Biochemist: The target is a TGS domain-containing protein from a Thermoplasmatales archaeon: MKIQVKTLPENTIKEYSIQKSSTIEKLFKQMKLKPDAVIALRNNQPIPLTETLQENEEITIIKIASGG

The starting binder is a nanobody, numbered sequentially along its chain: QVQLVESGGGLVQAGDSLRLSCAASGRTFGSYFMGWFRQALGKEREFVAVIRWSSGSTYYTDSVKGRFTISRDNAKNTVYLQMNSLKPEDTAVYYCARIVYYYDPYTGSATQITYWGQGTQVTVSS

The two are predicted to dock like this:
């Protein structure tokens, strides 16, 4: 299955191919993201990492970097 | 139990400033973020700003960058949103959120759970 991932602050959208019934947590592992350093949003709402991804949806990932 | 109490909302004129506060009670173990979301009448709740509690790193939605500042006070377990140069389109109920990461080593699964405050109304008249 395919999904669209918008990454912030870079403001880029990339398509990812993932196994059907994958969770947000599995997507993070594929992207090599640390779950305690990012926030996943669906429709501008934070979602649990146990949520199952759906075909062709857009997920926003906010990367919270150290330093300011 | 985590309880979040927002304060500092009110009615102001365009161009004015307001500072929102969100006091958290109870203990949260592990890593977490504090943030602000808002919901205007007839619209869905939207992200405004977030701060990673451990590092103080922040991120803002584009419409508030340069006008709003999120900050924290670890000793008071409180997060703030300084809102400058307010516009009528900033009118909304502002919700404080705590987003907590936890990992269950027995299942090998991780999750994030969001706790919400009750909200504080901000009204900006033109």
């Amino acid at each position: 299955m395919k999904i669209q991932v918008k990454t912030l602050p870079e403001n880029t959208i990339k398509e990812y191919s993932i196994q059907k019934s994958s969770t947000i947590e599995k997507l993070f592992k594929q992207m090599k993201l640390k779950p305690d350093a990012v926030i996943a949003l669906r429709n501008n709402q934070p979602i649990p990492l146990t949520e199952t991804l759906q075909e062709n949806e857009e997920i926003t990932i906010i990367k919270i970097a150290s330093g300011g | 139990q985590v309880q979040l109490v927002e304060s500092g909302g009110g009615l102001v004129q365009a161009g004015d400033s307001l500072r929102l506060s969100c006091a958290a009670s109870g203990r949260t173990f592990g890593s977490y973020f504090m943030g602000w979301f808002r919901q205007a009448l007839g619209k869905e709740r939207e992200f405004v700003a977030v701060i990673r509690w451990s590092s103080g790193s922040t991120y803002y939605t584009d419409s508030v960058k340069g006008r709003f500042t999120i900050s924290r006070d670890n000793a008071k377990n409180t997060v703030y949103l300084q809102m400058n140069s307010l516009k009528p389109e900033d009118t909304a109920v502002y919700y404080c959120a705590r987003i907590v990461y936890y990992y269950d080593p027995y299942t090998g699964s991780a999750t994030q759970i969001t706790y919400w405050g009750q909200g504080t109304q901000v009204t900006v008249s033109s």

Where do they meet?

Structural biologist: The structures and outcomes here are all model predictions, and none comes from experiment. The target offers a hydrophobic patch around Ile39, Ile62 and Ile64, bordered by Leu8 and Pro9, a helical turn at Pro35 and Asp36, and a loop carrying Pro46 and Leu49. The nanobody covers it with all three CDRs and part of its framework.

Biochemist: What do R52N in CDR2 and Q112R in CDR3 do?

Structural biologist: They are predicted to be harmful. Arg52 had a salt bridge to the target's Asp36, and Gln112 had hydrogen bonds to the target backbone at Pro35 and Val38. The mutant cannot be placed reliably, so what replaces them is unknown, and the starting design remains the current lead.

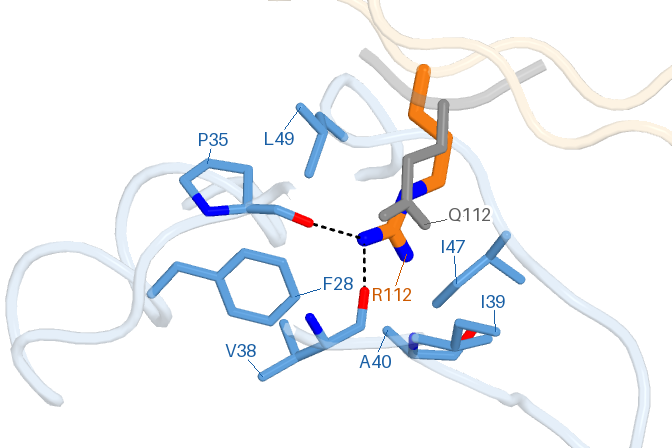
Q112R near the target's Pro35, Val38 and Leu49, with the old side chain gray, the new one orange and target residues blue. The close-ups each come from a single predicted structure, whose polar contacts are dashed; some don't hold up in repeat predictions, and the text doesn't count them.

Biochemist: And S57G with T58I, both in CDR2?

Structural biologist: That is a predicted gain, and it becomes the current lead. Gly57 gives up serine's hydrogen bonds to the target backbone at Ala65 and Gly67, while position 58 only grazes the target's Ile64 either way. The contacts don't explain the improvement.

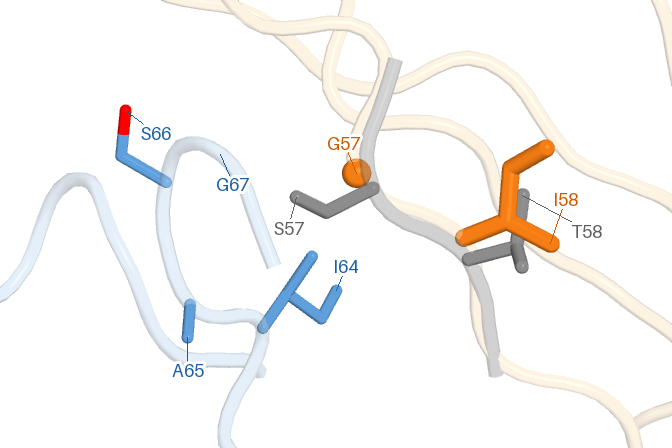
S57G and T58I beside target residues Ile64 to Gly67.

Biochemist: What about R52N, I58T and, in CDR3, Y101R?

Structural biologist: This mutant underperforms in silico. It removes the Arg52 salt bridge and the Tyr101 ring that lay against the target's Pro35 and Asp36, and reverses one of the previous replacements. No dependable structure emerges to separate their effects.

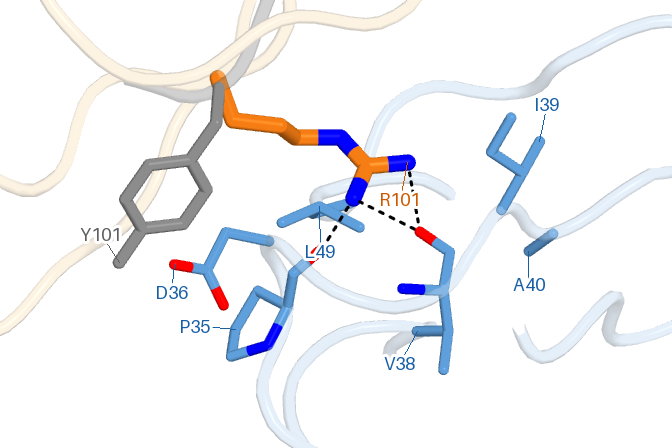
Y101R with the target's Pro35, Asp36 and Val38.

Biochemist: Suppose we take R52Y, Y59M and Y101F.

Structural biologist: The result is a poorer predicted binder, with no settled position on the target. Besides changing Arg52 and Tyr101, it takes away the CDR2 ring of Tyr59, which rested on the target's Leu8, Pro9 and Ile62. Flexible methionine may fill that spot less well, but it isn't tested alone.

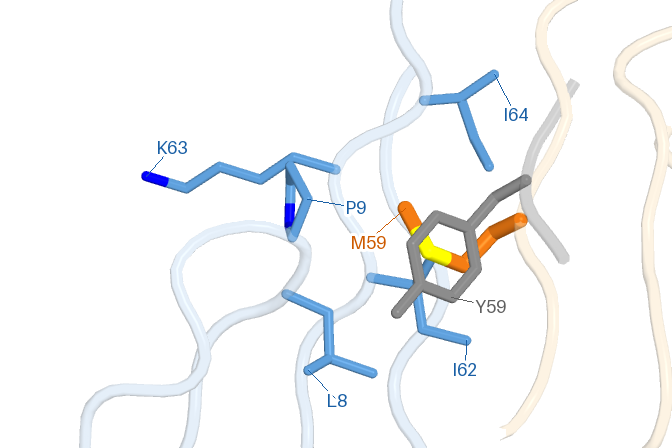
Y59M beside the target's Leu8, Pro9 and Ile62.

Biochemist: How does F33N fare by itself, in CDR1?

Structural biologist: It is predicted to impair binding. Phe33 covered the target from Asp36 to Ile39, plus Ile64, and with the smaller, polar asparagine the complex becomes uncertain. Among these neighbouring residues, the ring seems to supply needed packing.

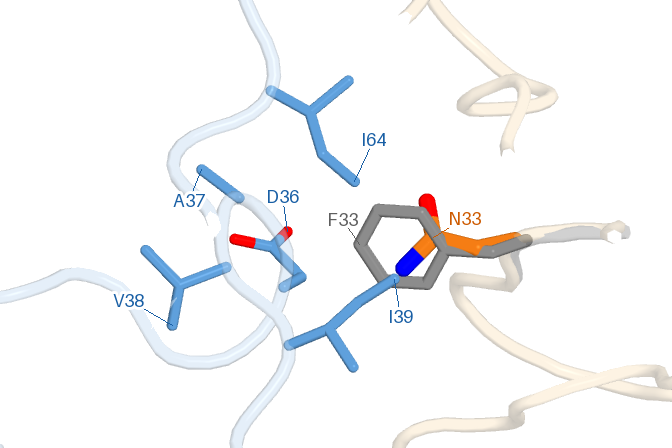
F33N with target residues Asp36 to Ile39 and Ile64.

Biochemist: What happens with R52T, Y59F and, in CDR3, T111S?

Structural biologist: They give a predicted loss. Thr52 still touches the target's Ile64, but the salt bridge and backbone hydrogen bond to Asp36 disappear. Ser111 lacks threonine's hydrogen bond to the target's Leu49 backbone. Phe59 keeps tyrosine's packing partners, so the lost polar contacts are the likelier cause.

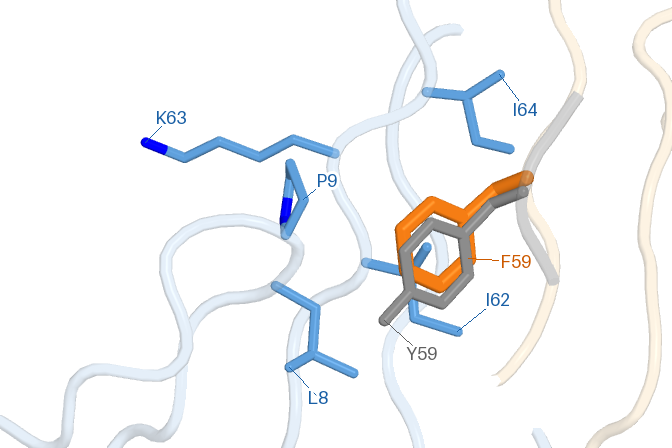
Y59F near the target's Leu8, Pro9 and Ile62.

Biochemist: And V50M and R52N in CDR2, together with Q112S?

Structural biologist: This combination outperforms in silico and takes over as the current lead. Met50 lies on the target's Ile39 and Ile64, as valine did. Asn52 gives up the salt bridge but hydrogen-bonds to the target backbone at both Asp36 and Ile64. Ser112 bonds to the target's Leu49 backbone instead of Pro35 and Val38, and framework Glu44 gains a bond to the target's Asn44 as Arg45 loses one to Gln45. No replacement can take sole credit, but the salt bridge is evidently dispensable here.

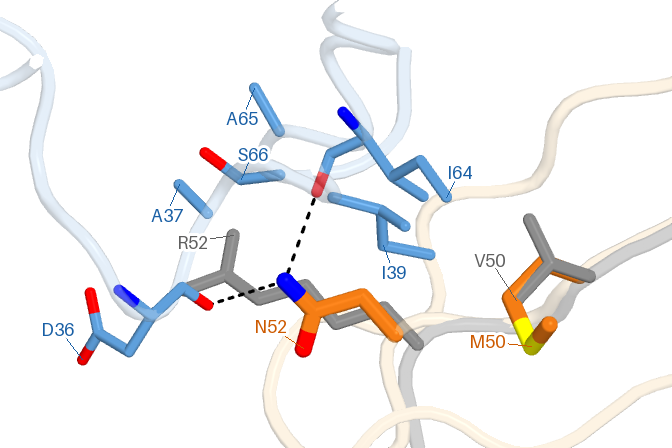
R52N and V50M with the target's Asp36, Ile39 and Ile64.

Biochemist: What does F33N do in this background?

Structural biologist: Now it is predicted to be helpful, and joins the current lead. Asn33 keeps only Ile39 of the ring's target contacts, while the binder's Ser31 gains a hydrogen bond to the target's Asp36. The framework Arg45 bond returns, although Glu44 loses its bond and Met50 and Asn52 lose contacts with the target's Ile64. Perhaps the changes at 50, 52 and 112 let a smaller residue seat CDR1 better. The same replacement can have opposite effects among different neighbours.

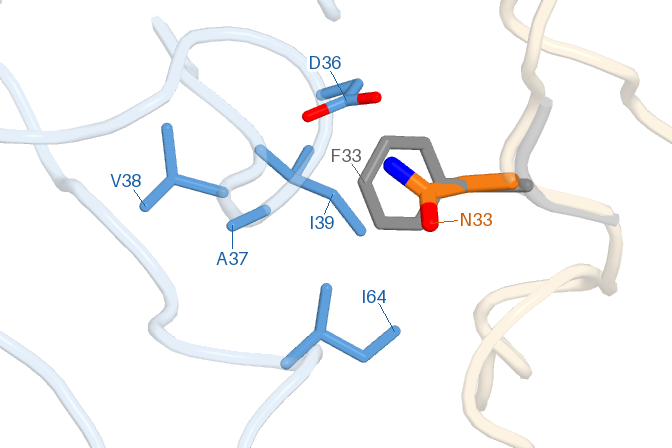
F33N beside the target's Asp36, Val38 and Ile39.

Biochemist: What about Y101F with S109T, both in CDR3?

Structural biologist: The pair is predicted to be harmful. Tyr101 in the current lead hydrogen-bonds to the target's Val38 backbone. Phenylalanine still meets Pro35 and Asp36 and adds Leu49, but has no hydroxyl for that bond. Position 109 only brushes the target's Glu25 in either form, so suspicion falls on 101.

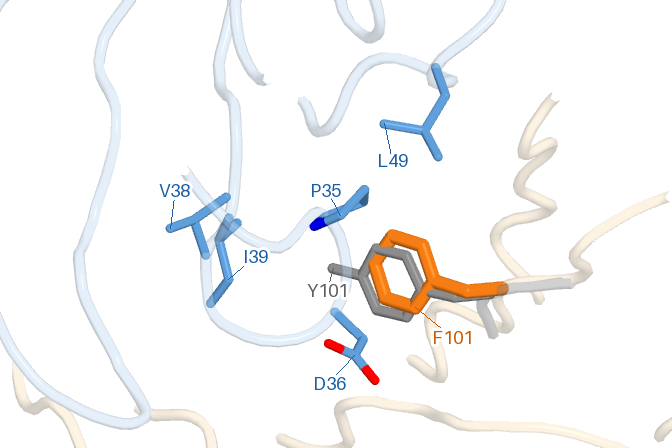
Y101F with the target's Pro35, Asp36, Val38 and Leu49.

Biochemist: And F29D and S31L in CDR1, with G108N in CDR3?

Structural biologist: They make a better predicted binder, which becomes the current lead. Leu31 lies against the target's Asp36 without serine's hydrogen bond, and the binder's Tyr103 now bonds to Asp36 and contacts Pro35. The backbone of Asn108 gains a hydrogen bond to the target's Lys29. The binder's position 29 has no consistent contact before or after. The wider CDR3 footprint may explain the gain, though no replacement is isolated.

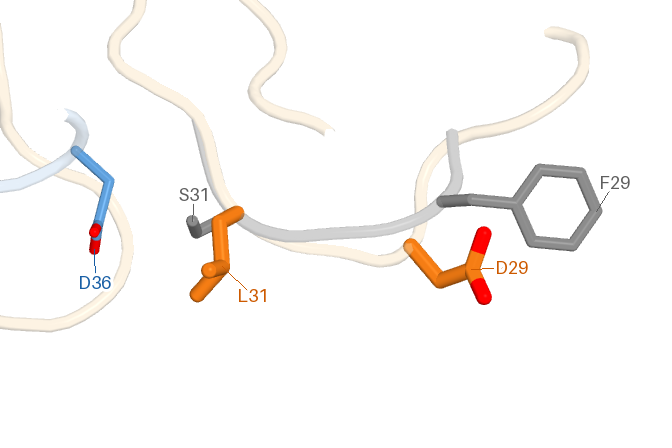
S31L and F29D, shown with the target's Asp36.

Biochemist: How about Y101F alone?

Structural biologist: It underperforms in silico. Again the ring keeps the target's Pro35 and Asp36 and adds Leu49, but the bond to the Val38 backbone goes. The binder's Phe47 also replaces Asn33 against the target's Ile39. Since only a hydroxyl is removed, its hydrogen bond looks more valuable than the extra packing.

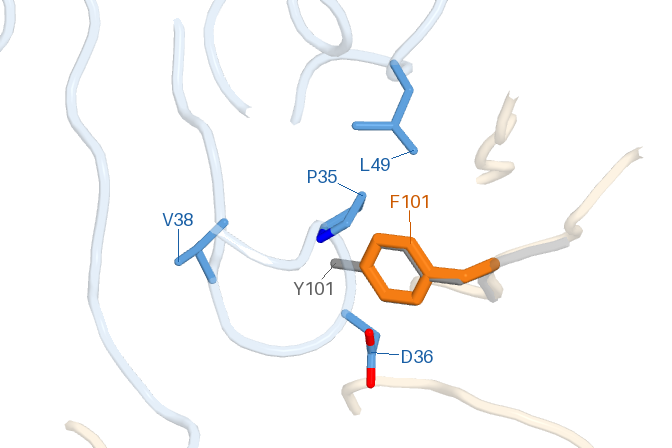
Y101F among the target's Pro35, Asp36, Val38 and Leu49.

Biochemist: What comes of M50L, G57I and, in CDR3, T114I?

Structural biologist: A large predicted loss. Ile57 adds packing against the target's Ile64 and Ala65, and Ile114 against Pro46, Ile47 and Pro48. However, Leu50 no longer reaches the target's Ile64, Asn52 and Ser55 leave Ala65, and Ile99 moves from Pro46 to Ile39. The added bulk may displace the loops, so new hydrophobic contacts need not mean a better fit.

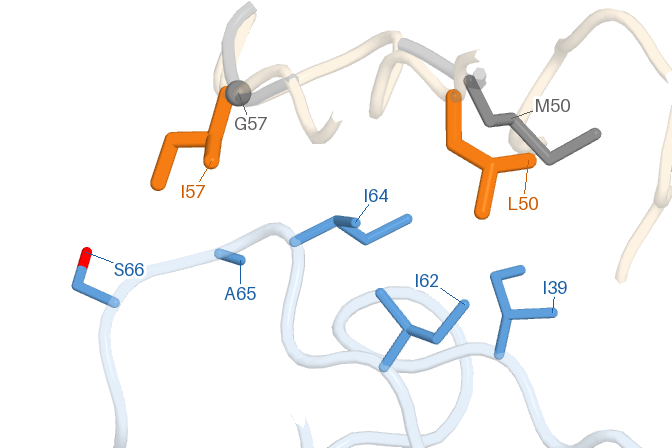
M50L and G57I near the target's Ile39, Ile64 and Ala65.

Biochemist: And N33K, N108Q and, in CDR2, S55W?

Structural biologist: They are predicted to impair binding severely, and the model finds no convincing complex. In the current lead, Asn33 bonds to the target's Val38 backbone beside Ile39, Ser55 sits against Ala65, and Asn108 bonds to Lys29. All three side chains grow, and lysine would bring a charge to the hydrophobic patch, so crowding or charge burial could be responsible.

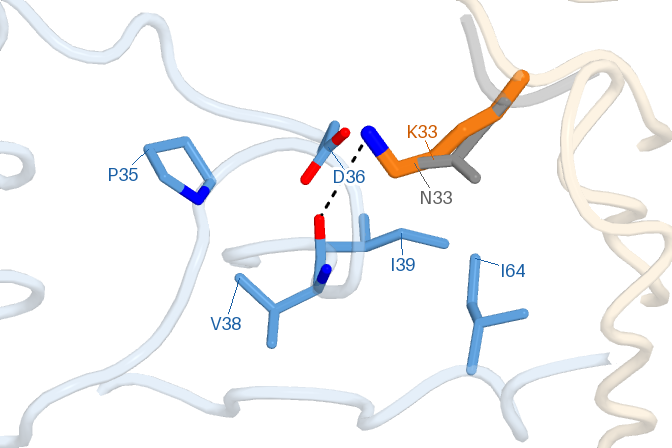
N33K with the target's Asp36, Val38, Ile39 and Ile64.

Biochemist: What of L31M, Y59G and Y101L?

Structural biologist: That is a much poorer predicted binder, with no trustworthy placement. Leu31 touched the target's Asp36, and methionine is a modest change. Removing both tyrosines probably matters more: glycine has no side chain to cover the target's Leu8, Pro9 and Ile62, and leucine cannot supply the bond to Val38.

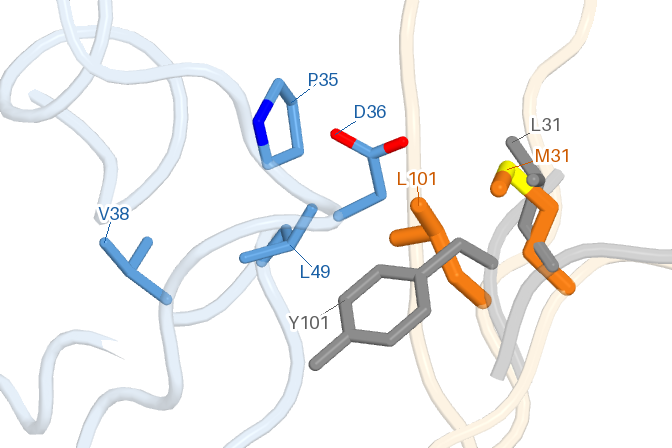
Y101L and L31M beside the target's Pro35, Asp36 and Val38.

Biochemist: And N52S, Y101L and S112R together?

Structural biologist: They are predicted to be very harmful, and the binding arrangement is left unresolved. The three original side chains bonded to the target backbone at Asp36, Val38 and Leu49, respectively, so several anchors are at risk together. Arginine may also be too large at 112, though it is only ever tried with other replacements.

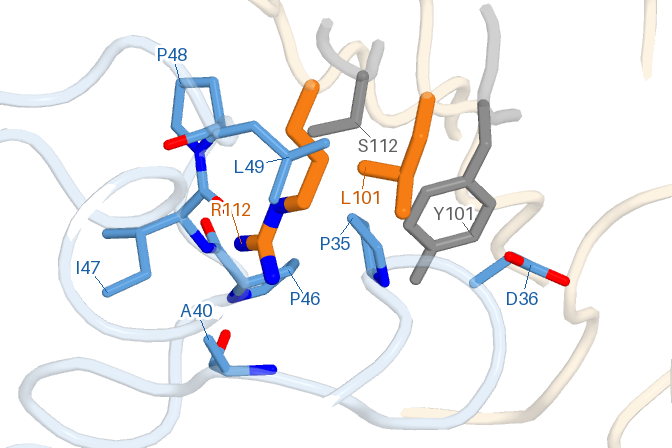
Y101L and S112R laid onto the earlier design's pose, near the target's Pro35, Asp36 and Leu49.

Biochemist: What does A110D do, in CDR3?

Structural biologist: It gives a predicted loss. Ala110 used its backbone to hydrogen-bond to the target's Glu25, and aspartate puts a negative charge close to that glutamate. Tyr103 also loses the target's Pro35 and Asp36, and Ile99 loses Pro46. Repulsion plausibly unsettles the loop.

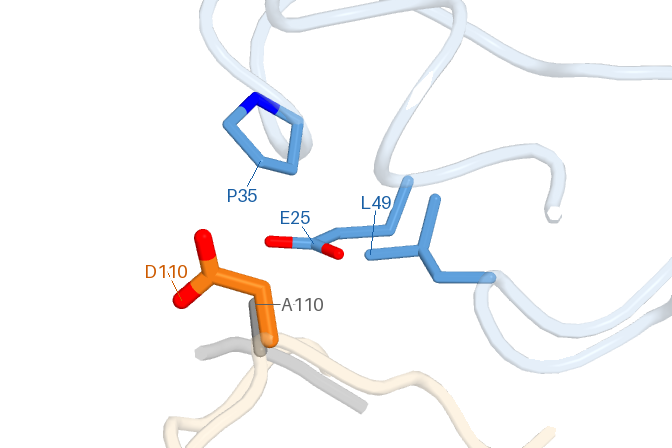
A110D with the target's Glu25, Pro35 and Leu49.

Biochemist: Which design is best overall?

Structural biologist: The one carrying F29D, S31L, F33N, V50M, R52N, S57G, T58I, G108N and Q112S. It is a far better predicted binder than the start, with a confidently modelled interface: QVQLVESGGGLVQAGDSLRLSCAASGRTDGLYNMGWFRQALGKEREFVAMINWSSGGIYYTDSVKGRFTISRDNAKNTVYLQMNSLKPEDTAVYYCARIVYYYDPYTNSATSITYWGQGTQVTVSS

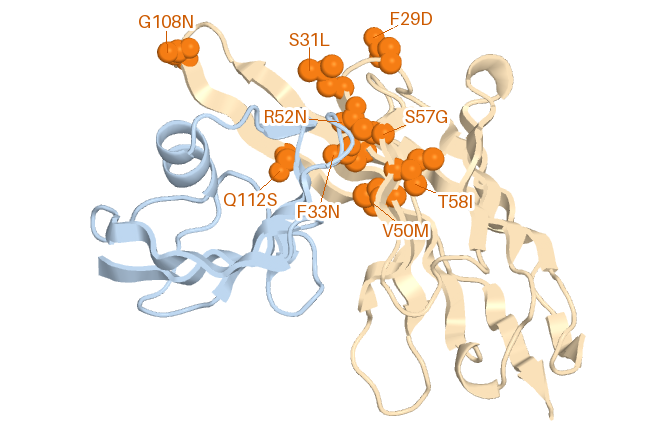
The final complex, with the target pale blue, the binder pale orange and side chains that differ from the start as orange spheres.

Biochemist: So what does this target want from a binder?

Structural biologist: The predictions favor hydrophobic cover combined with hydrogen bonds to the target's backbone. In the best design, Met50 covers the target's Ile39 and Ile64, and an aromatic ring at 59 covers Leu8, Pro9 and Ile62. Framework Phe37, Phe47 and Trp116, with Ile99, share the target's Leu41, Pro46 and Ile62.

Small polar residues, Asn33, Asn52 and Ser112, bond to the target backbone at Val38, Asp36 and Leu49. They work as a set, since Asn33 helps only after the changes at 50, 52 and 112. Position 101 has the clearest preference, for tyrosine with its hydroxyl. Tyr103 and Leu31 meet the target's Asp36, while the backbone at 108 and 110 engages its Lys29 and Glu25.

The predictions argue against removing the Tyr101 hydroxyl or placing an acid at 110. More tentatively, because these come only in combinations, they disfavor long positive side chains at 33 and 112, bulk at 55, 57 and 114, and loss of the ring at 59.